Fitting a Helical Minibinder to a DUF2384 Domain

How does a small helical protein hold on to a surface that is partly oily and partly charged? Our target, a DUF2384 domain-containing protein from Spirosomataceae, offers aromatic rings and isoleucines alongside glutamates, an arginine and exposed backbone. A binder has to cover the nonpolar parts while finding partners for the polar groups it takes away from water.

The target sequence is: MRKSVFGRYEPLIRDKISIVLSSRRGVDAVLFFDLAELSGYKREEIAPLFDTSLKTLLRYKETKRKLSPTTGELALKMLALFQHGEAIFGSIAEFRSWLDAPAYGLGNQRPFELMQTSGGIDLIDDELTRIEFGALA

The starting binder, 89 residues long, is: SSPIFASLYSTLRVHHEDVRRIEEEDGGSEEIRRLLEAMESTISSLERVAAALADDGDGDDAQDAIDEISYVINILGLFVKRLQREAAQ

Predicted starting complex, target first:
């Protein structure tokens, strides 16, 4: 890759409106694979979050198909979440460690399990903001 | 758990700000060492509070506080790892 994953997708994840418009336009299925590589999770671990089989994602990548708006939005929001988590914890690996452990601020859920929906990602991001700024959001 | 919860997030913020400041200002070995000691002291204090709650606490309220403290300890541990990584460079 010529640029970091965050740099390559920066225009698409810059803000909430950019994520929505990019997801509606359609993002390349390669985004899933870039996200899996960035996150350090195995493809088999990440794919179930998208309610789409890994076989389907591989086919879409090979045929250069776009993700559906819902899947694309989820992938873009997840990428933005990893950017925020890296900023707080200093590395993707440490953010992943946080994602994998029960989080009191999220009802003792593992944050990873909340990433299946756009709303769940918003809850995780709110918790990251509370960790970062120490105030009730 | 609200009053303890708000106070613990303030503690996280303070330590996070200190880690960022040291990284941004290219802090020396002594500053890094002092911050590591402060964060480890905070972790030790929280561990003692959790242990006391486990011994003497009243049921569900005590367990809720222990869960909250354990979560904060985990996050502080991640900040320690971040600062240790900075020190190793």
């Amino acid at each position: 890759m010529r640029k970091s994953v965050f740099g390559r997708y920066e225009p698409l994840i810059r803000d909430k409106i950019s994520i929505v418009l990019s997801s509606r336009r359609g993002v390349d299925a390669v985004l899933f694979f870039d996200l899996a590589e960035l996150s350090g999770y195995k493809r088999e671990e990440i794919a179930p979050l998208f309610d789409t089989s890994l076989k389907t994602l591989l086919r879409y990548k090979e045929t250069k198909r776009k993700l559906s708006p819902t899947t694309g939005e989820l992938a873009l929001k997840m990428l933005a979440l990893f950017q925020h988590g890296e900023a707080i914890f200093g590395s993707i690996a440490e953010f992943r460690s946080w994602l994998d452990a029960p989080a009191y601020g999220l009802g003792n859920q593992r944050p990873f399990e909340l990433m299946q929906t756009s709303g769940g990602i918003d809850l995780i991001d709110d918790e990251l903001t509370r960790i970062e700024f120490g105030a009730l959001a | 758990s609200s009053p303890i919860f708000a106070s613990l997030y303030s503690t996280l913020r303070v330590h996070h700000e200190d880690v960022r400041r040291i990284e941004e200002e290219d802090g020396g070995s002594e500053e890094i060492r002092r911050l590591l000691e402060a964060m480890e002291s905070t972790i030790s204090s929280l561990e003692r509070v959790a242990a006391a709650l486990a011994d003497d606490g009243d049921g569900d309220d005590a367990q809720d506080a222990i869960d909250e403290i354990s979560y904060v300890i985990n996050i502080l541990g991640l900040f320690v790892k971040r600062l240790q990584r900075e020190a190793a460079q």

The binder presents its first and third helices. The first runs past the target's Tyr104, the stretch from Glu127 to Gly134, and Ile88. The third reaches from Tyr104 across Trp98 to Phe89 and Glu94. All structures and effects on binding here come from computation, and none has been measured. Each variant is compared with the parent sequence, the best design up to that point. Swaps always refer to the binder.

Do D64V, E68M and Y71F together reduce predicted affinity? Prediction: yes, affinity seems to fall sharply. In the parent, all three positions on the third helix touch the target's Tyr104. The binder's Asp64 also hydrogen-bonds to it, while Tyr71 hydrogen-bonds to the target's Trp98 and Glu127. The nonpolar replacements cannot make those bonds, a plausible cause, but the variant has no reliable modelled placement to inspect.

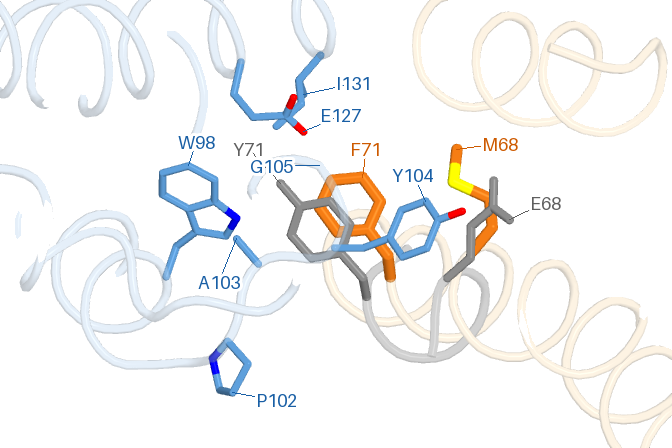
Y71F and E68M near the target's Trp98, Tyr104 and Glu127, with old side chains gray, new ones orange and target residues blue. Each close-up shows one of several predicted models, with close polar atoms joined by dashes; the text counts only contacts that most of the models share.

Is the variant with S10Y, I75L and F79Y expected to be a stronger binder than the parent, or a weaker one? Prediction: a much weaker one. The binder's Ser10 has no lasting contact, but Ile75 rests against the target's Trp98 and Ile131, and Phe79 against Phe89. Altered branching or an added hydroxyl might disturb this oily patch. With the variant's position uncertain, we cannot single out a swap.

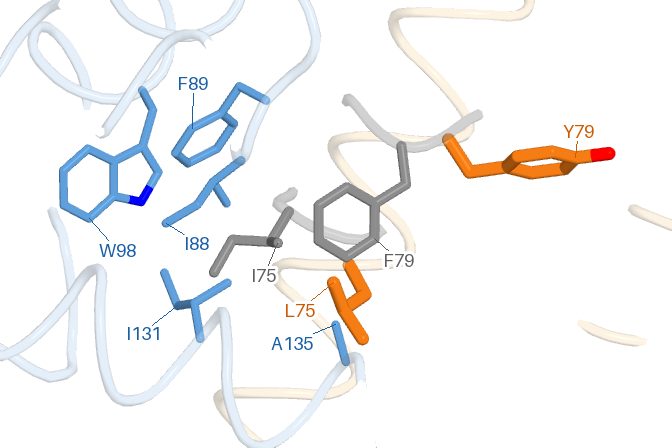
I75L and F79Y beside the target's Phe89, Trp98 and Ile131.

What does R13A do to modelled binding? Prediction: binding becomes stronger. Arg13, on the binder's first helix, lies against the target's Phe133 and Gly134 without a salt bridge, and alanine keeps the Phe133 contact. The binder's His16 gains contact with Glu132 but loses its hydrogen bond to the Ile88 backbone, and Tyr71 nestles less against Glu127. Perhaps the long, charged arginine costs more to confine than it returns. R13A joins the parent sequence.

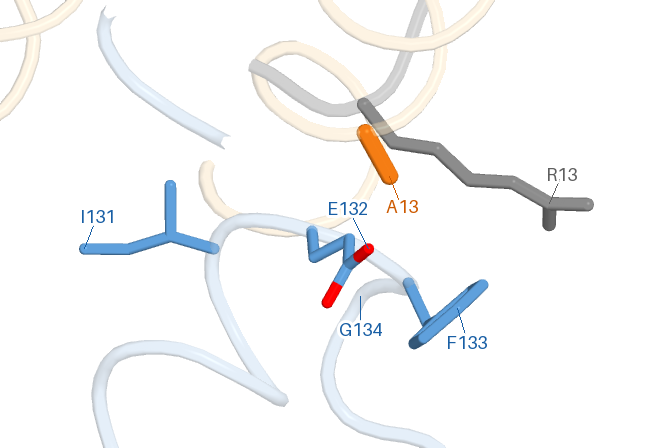
R13A next to the target's Phe133 and Gly134.

Following D67Q, I75F and L78P, how does predicted binding compare with the parent's? Prediction: it is far worse. The binder sits differently, with Phe75 now meeting the target's Lys16, Ile17 and Val20 instead of Trp98 and Ile131. Position 67 leaves the target's Tyr104, and position 78 leaves Phe89, Glu94 and Trp98. Proline lacks the backbone hydrogen that a helix needs, so it is a natural suspect, though untested alone.

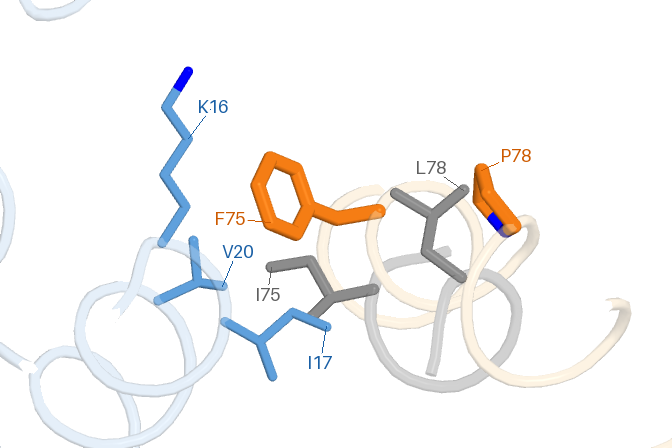
I75F and L78P, with the old binder laid onto the new pose and the target's Lys16, Ile17 and Val20 drawn.

With Y9R, is the binder expected to become less sticky? Prediction: yes, less sticky. Tyr9, on the first helix, hydrogen-bonds to the target's Glu127 and spreads over Arg130, Ile131, Gly134 and Ala135. Arginine forms a salt bridge with Glu127, but gives up that coverage and brings its positive charge near Arg130. The binder's Ile75 also loses Trp98. In this setting, the salt bridge apparently does not repay those costs.

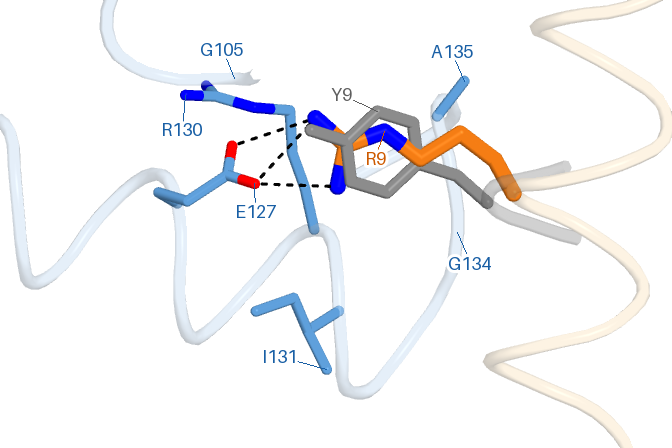
Y9R among the target's Glu127, Arg130 and Ile131.

Would H16N, D67Y and I75V be a gain or a loss for computed binding? Prediction: a large loss. The binder's Asn16 only grazes the target's Ile88 and Glu132, where histidine makes fuller contact. Val75, one carbon smaller than isoleucine, keeps Ile131 but misses Trp98. Tyr67 keeps the target's Tyr104 and adds Asn108, yet this seems too little to offset thinner packing in two places.

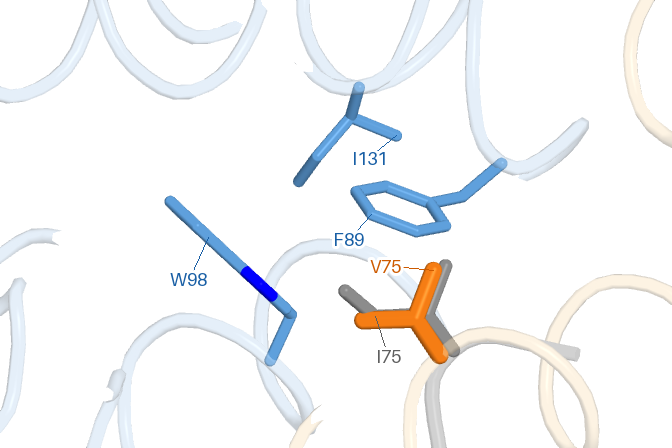
I75V near the target's Phe89, Trp98 and Ile131.

Does R82H reduce predicted affinity? Prediction: yes, affinity seems to decrease. Late in the binder's third helix, Arg82 hydrogen-bonds to the backbone of the target's Ala87 and Ile88, a job suited to its long reach and several donors. Histidine still touches Phe89 and Gly90 but makes neither bond, and the binder's Arg85 loses its bond to the Phe89 backbone. Those losses probably account for the drop.

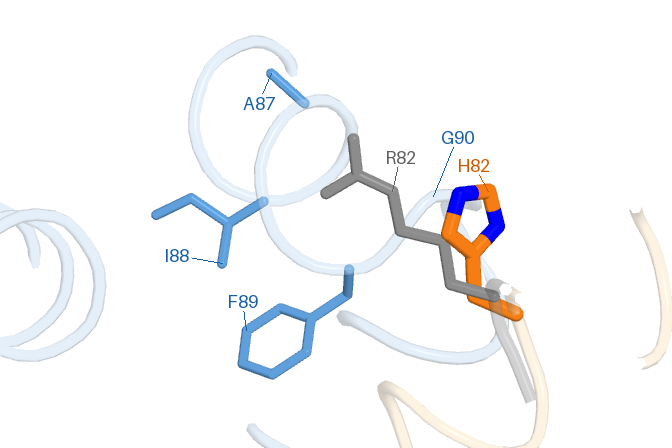
R82H beside the target's Ala87, Ile88, Phe89 and Gly90.

Should we expect F5M, H16F and R82N to give a stronger binder or a weaker one? Prediction: neither; it binds about equally. The binder's Met5 keeps phenylalanine's contact with the target's Tyr104, and Phe16 keeps histidine's with Ile88 and Glu132. Asn82 forfeits the same backbone bonds as His82, while Tyr71 regains closer contact with the target's Glu127. Something may compensate, perhaps the oilier ring at position 16, but nothing isolates it. The parent stays.

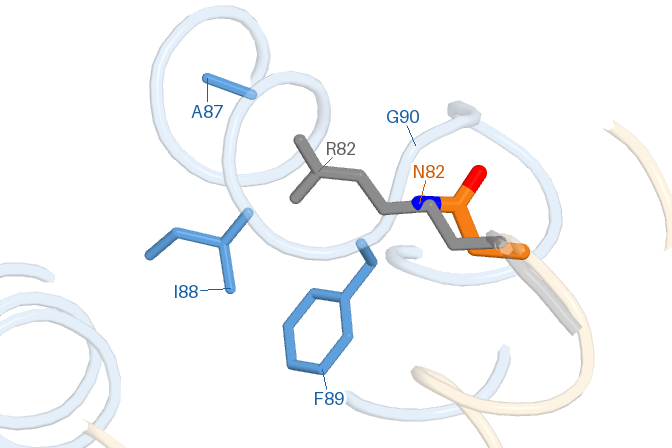
R82N against the target's stretch from Ala87 to Gly90.

What consequence do F5W, Y9R and F79V have for modelled binding? Prediction: binding becomes much weaker. The swaps enlarge the binder's ring at the target's Tyr104, replace the tyrosine at Glu127, and shrink the side chain covering Ile88 and Phe89. Disturbing both helices may be too much, but no dependable arrangement emerges to show which contacts fail.

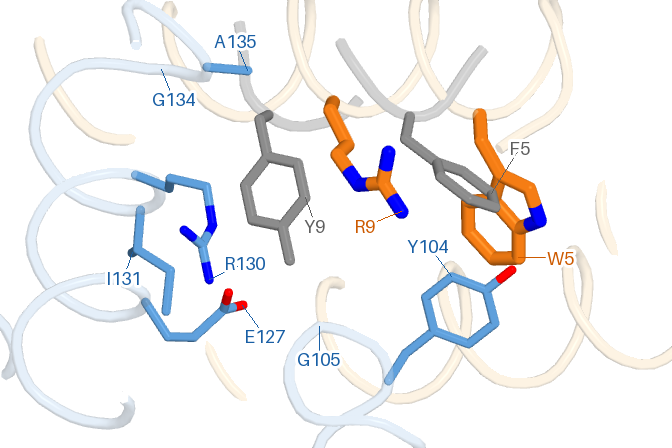
Y9R and F5W, with the variant laid onto the earlier design's pose, near the target's Tyr104, Glu127 and Arg130.

After I4R, how is the binder expected to compare with the parent? Prediction: it binds comparably. Position 4 lies early in the first helix, and neither isoleucine nor arginine keeps any contact with the target, so the new charge presumably has nothing to act on. The swap is not kept.

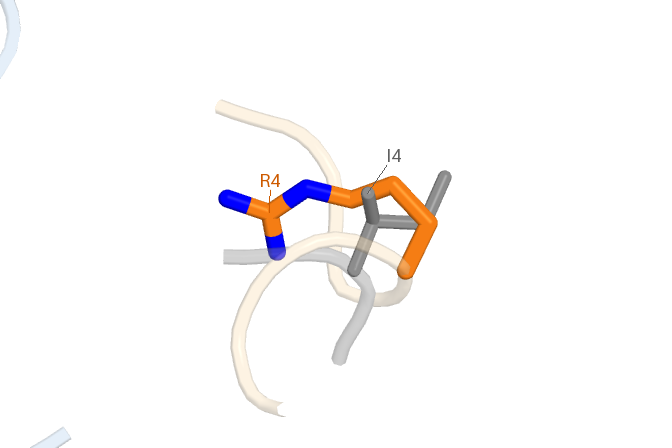
I4R, with no target residue near enough to draw.

Do F5Y, Y9D and L12I make the modelled binder less sticky? Prediction: yes, less sticky. The binder's Tyr5 slips off the target's Tyr104. Asp9 merely brushes Gly134, being short and of the wrong charge to replace tyrosine's bond to Glu127, and Ile75 loses Trp98. Ile12 meets the target's Ile131 more fully than leucine does, and Asp67 gains a hydrogen bond to Asn108, but the losses appear to dominate.

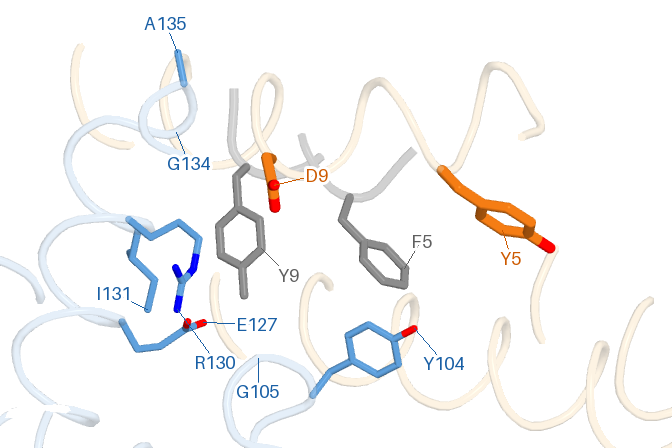
Y9D and F5Y near the target's Tyr104, Glu127 and Gly134.

Would D67S be a predicted gain or loss? Prediction: neither one. Serine touches the target's Tyr104 as aspartate does, and the binder's Tyr71 settles against Glu127. This spot on the third helix seems not to need a negative charge. The parent keeps Asp67.

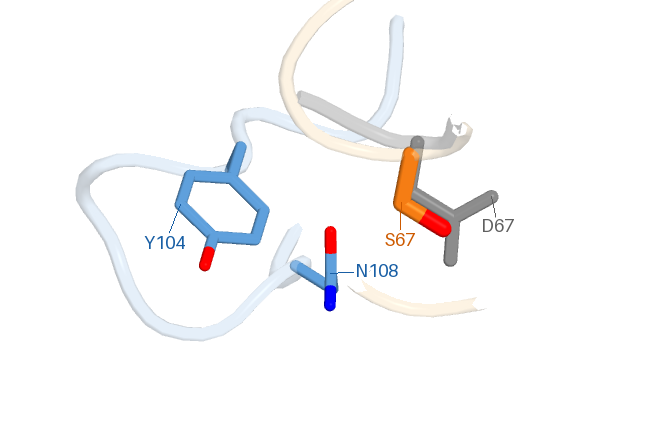
D67S beside the target's Tyr104 and Asn108.

Do Y9R, A52D and E68Q together reduce computed affinity? Prediction: no, affinity seems to increase. The binder's Arg9 again pairs with the target's Glu127 near the like charge of Arg130, but now also lies against Arg130 and Ala135. Gln68 keeps glutamate's contact with the target's Tyr104 and adds a hydrogen bond, while Tyr71 loses its bond to Trp98. Asp52, on the second helix, has no lasting target contact.

Since Y9R alone is predicted to weaken binding, its companions evidently matter. The neutral amide of Gln68 is an attractive explanation, but we cannot separate it from Asp52. All three swaps enter the parent sequence, alongside R13A.

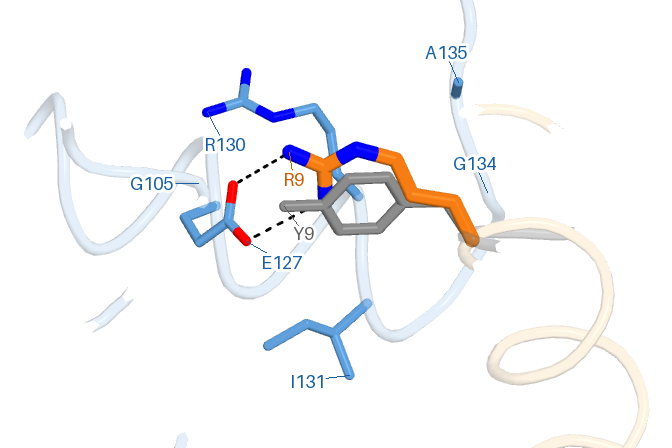
Y9R with the target's Glu127, Arg130 and Ala135.

Which better describes the A51R variant in the model, stronger or weaker than this new parent? Prediction: neither; it binds equivalently. Position 51, on the second helix, stays clear of the target with either side chain. The binder's Arg85 loses a bond to the target's Gly90 backbone, with no evident cost. The parent is unchanged.

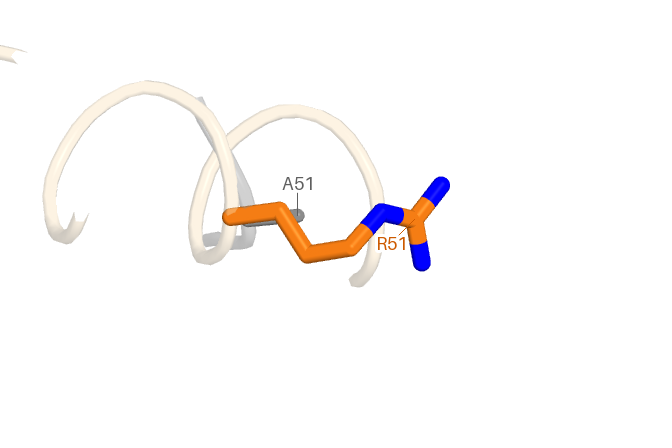
A51R, with no target residue close enough to show.

What do R9P, A13L and R82Y do to predicted binding? Prediction: binding becomes far weaker. The binder's Pro9 abandons the Glu127 salt bridge and may distort the first helix. Leu13 meets the target's Gly134 and Ala135 instead of Phe133, and Tyr82 touches Phe89 and Gly90 without arginine's backbone bonds. The whole binder shifts, taking its Phe5 off the target's Tyr104 and Gly105. Any of the swaps could contribute.

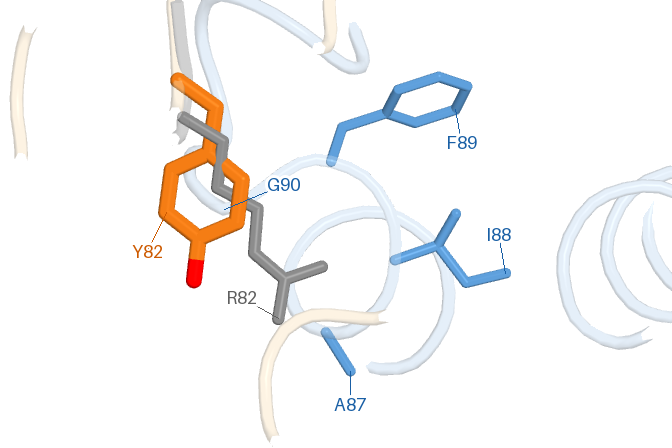
R82Y next to the target's Ala87, Ile88, Phe89 and Gly90.

Following D64N, Y71Q and F79E, how does modelled binding compare with the parent's? Prediction: it is much worse. The binder gives up the ring that spans the target's Trp98, Ala103 and Tyr104, puts a charge where Phe79 meets Phe89, and alters a hydrogen-bond partner of Tyr104. Polar groups should suit those aromatic surfaces poorly, although no trustworthy placement is available to confirm it.

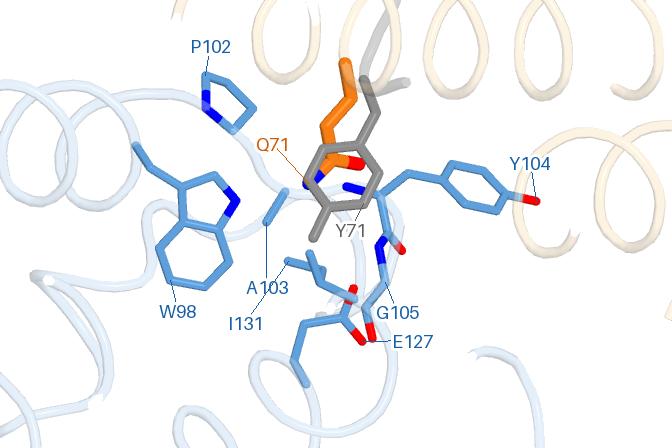
Y71Q, with the variant laid onto the earlier design's pose, near the target's Trp98, Tyr104 and Glu127.

With A6D, D64F and R85H, is the binder expected to become less sticky? Prediction: yes, far less sticky. Position 6 makes no steady contact either way. The binder's Phe64 touches the target's Asn108, giving up aspartate's hydrogen bond to Tyr104. His85 loses both the Glu94 salt bridge and the Gly90 backbone bond. The binder's Lys81 picks up a salt bridge with Glu94, but Leu78 leaves Trp98 and Arg82 leaves Phe89. Losing polar anchors at both ends plausibly loosens the third helix.

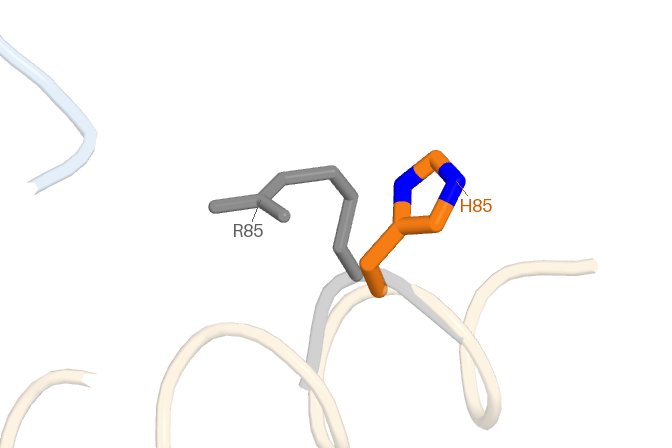
R85H, with the old binder laid onto the new pose and no target residue near enough to draw.

The best design overall carries Y9R, R13A, A52D and E68Q. It is predicted to bind better than the start, with a confidently modelled interface.

Its sequence is: SSPIFASLRSTLAVHHEDVRRIEEEDGGSEEIRRLLEAMESTISSLERVAADLADDGDGDDAQDAIDQISYVINILGLFVKRLQREAAQ

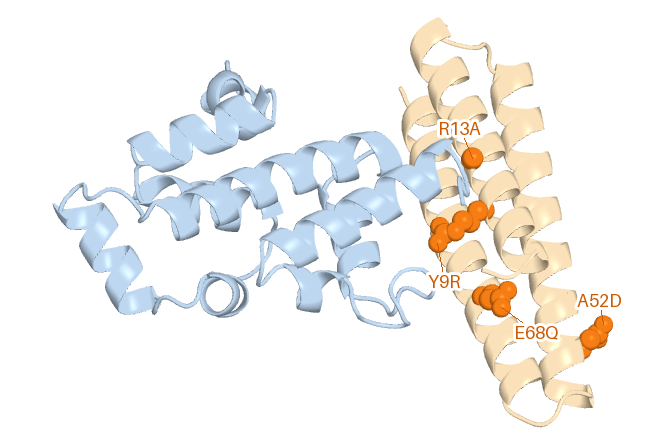
The final complex, with the target pale blue, the binder pale orange and side chains that differ from the start as orange spheres.

So what does this target want? The predictions favor a third helix with a nonpolar middle: the binder's Tyr71, Ile75, Leu78 and Phe79 covering the target's Trp98, Ile131 and Phe89, with the tyrosine hydroxyl reaching Glu127. Every variant that changes this middle is predicted to bind far worse, though always with several swaps at once. At one end they favor hydrogen-bond partners for the target's Tyr104, here Asp64 and Gln68. At the other they favor long, positive donors, Arg82 for the Ala87 and Ile88 backbone and Arg85 for Glu94.

On the binder's first helix, they favor alanine over arginine at 13, a ring at 16 against the target's Ile88, and phenylalanine, or possibly methionine, at 5. Position 9 suits a long partner for the target's Glu127: tyrosine, or arginine when accompanied by A52D and E68Q. Positions 4, 51 and 67 tolerate the single swaps tried. The predictions argue against prolines in these helices, smaller or charged side chains in the nonpolar middle, and stripping away polar anchors without a compensating contact.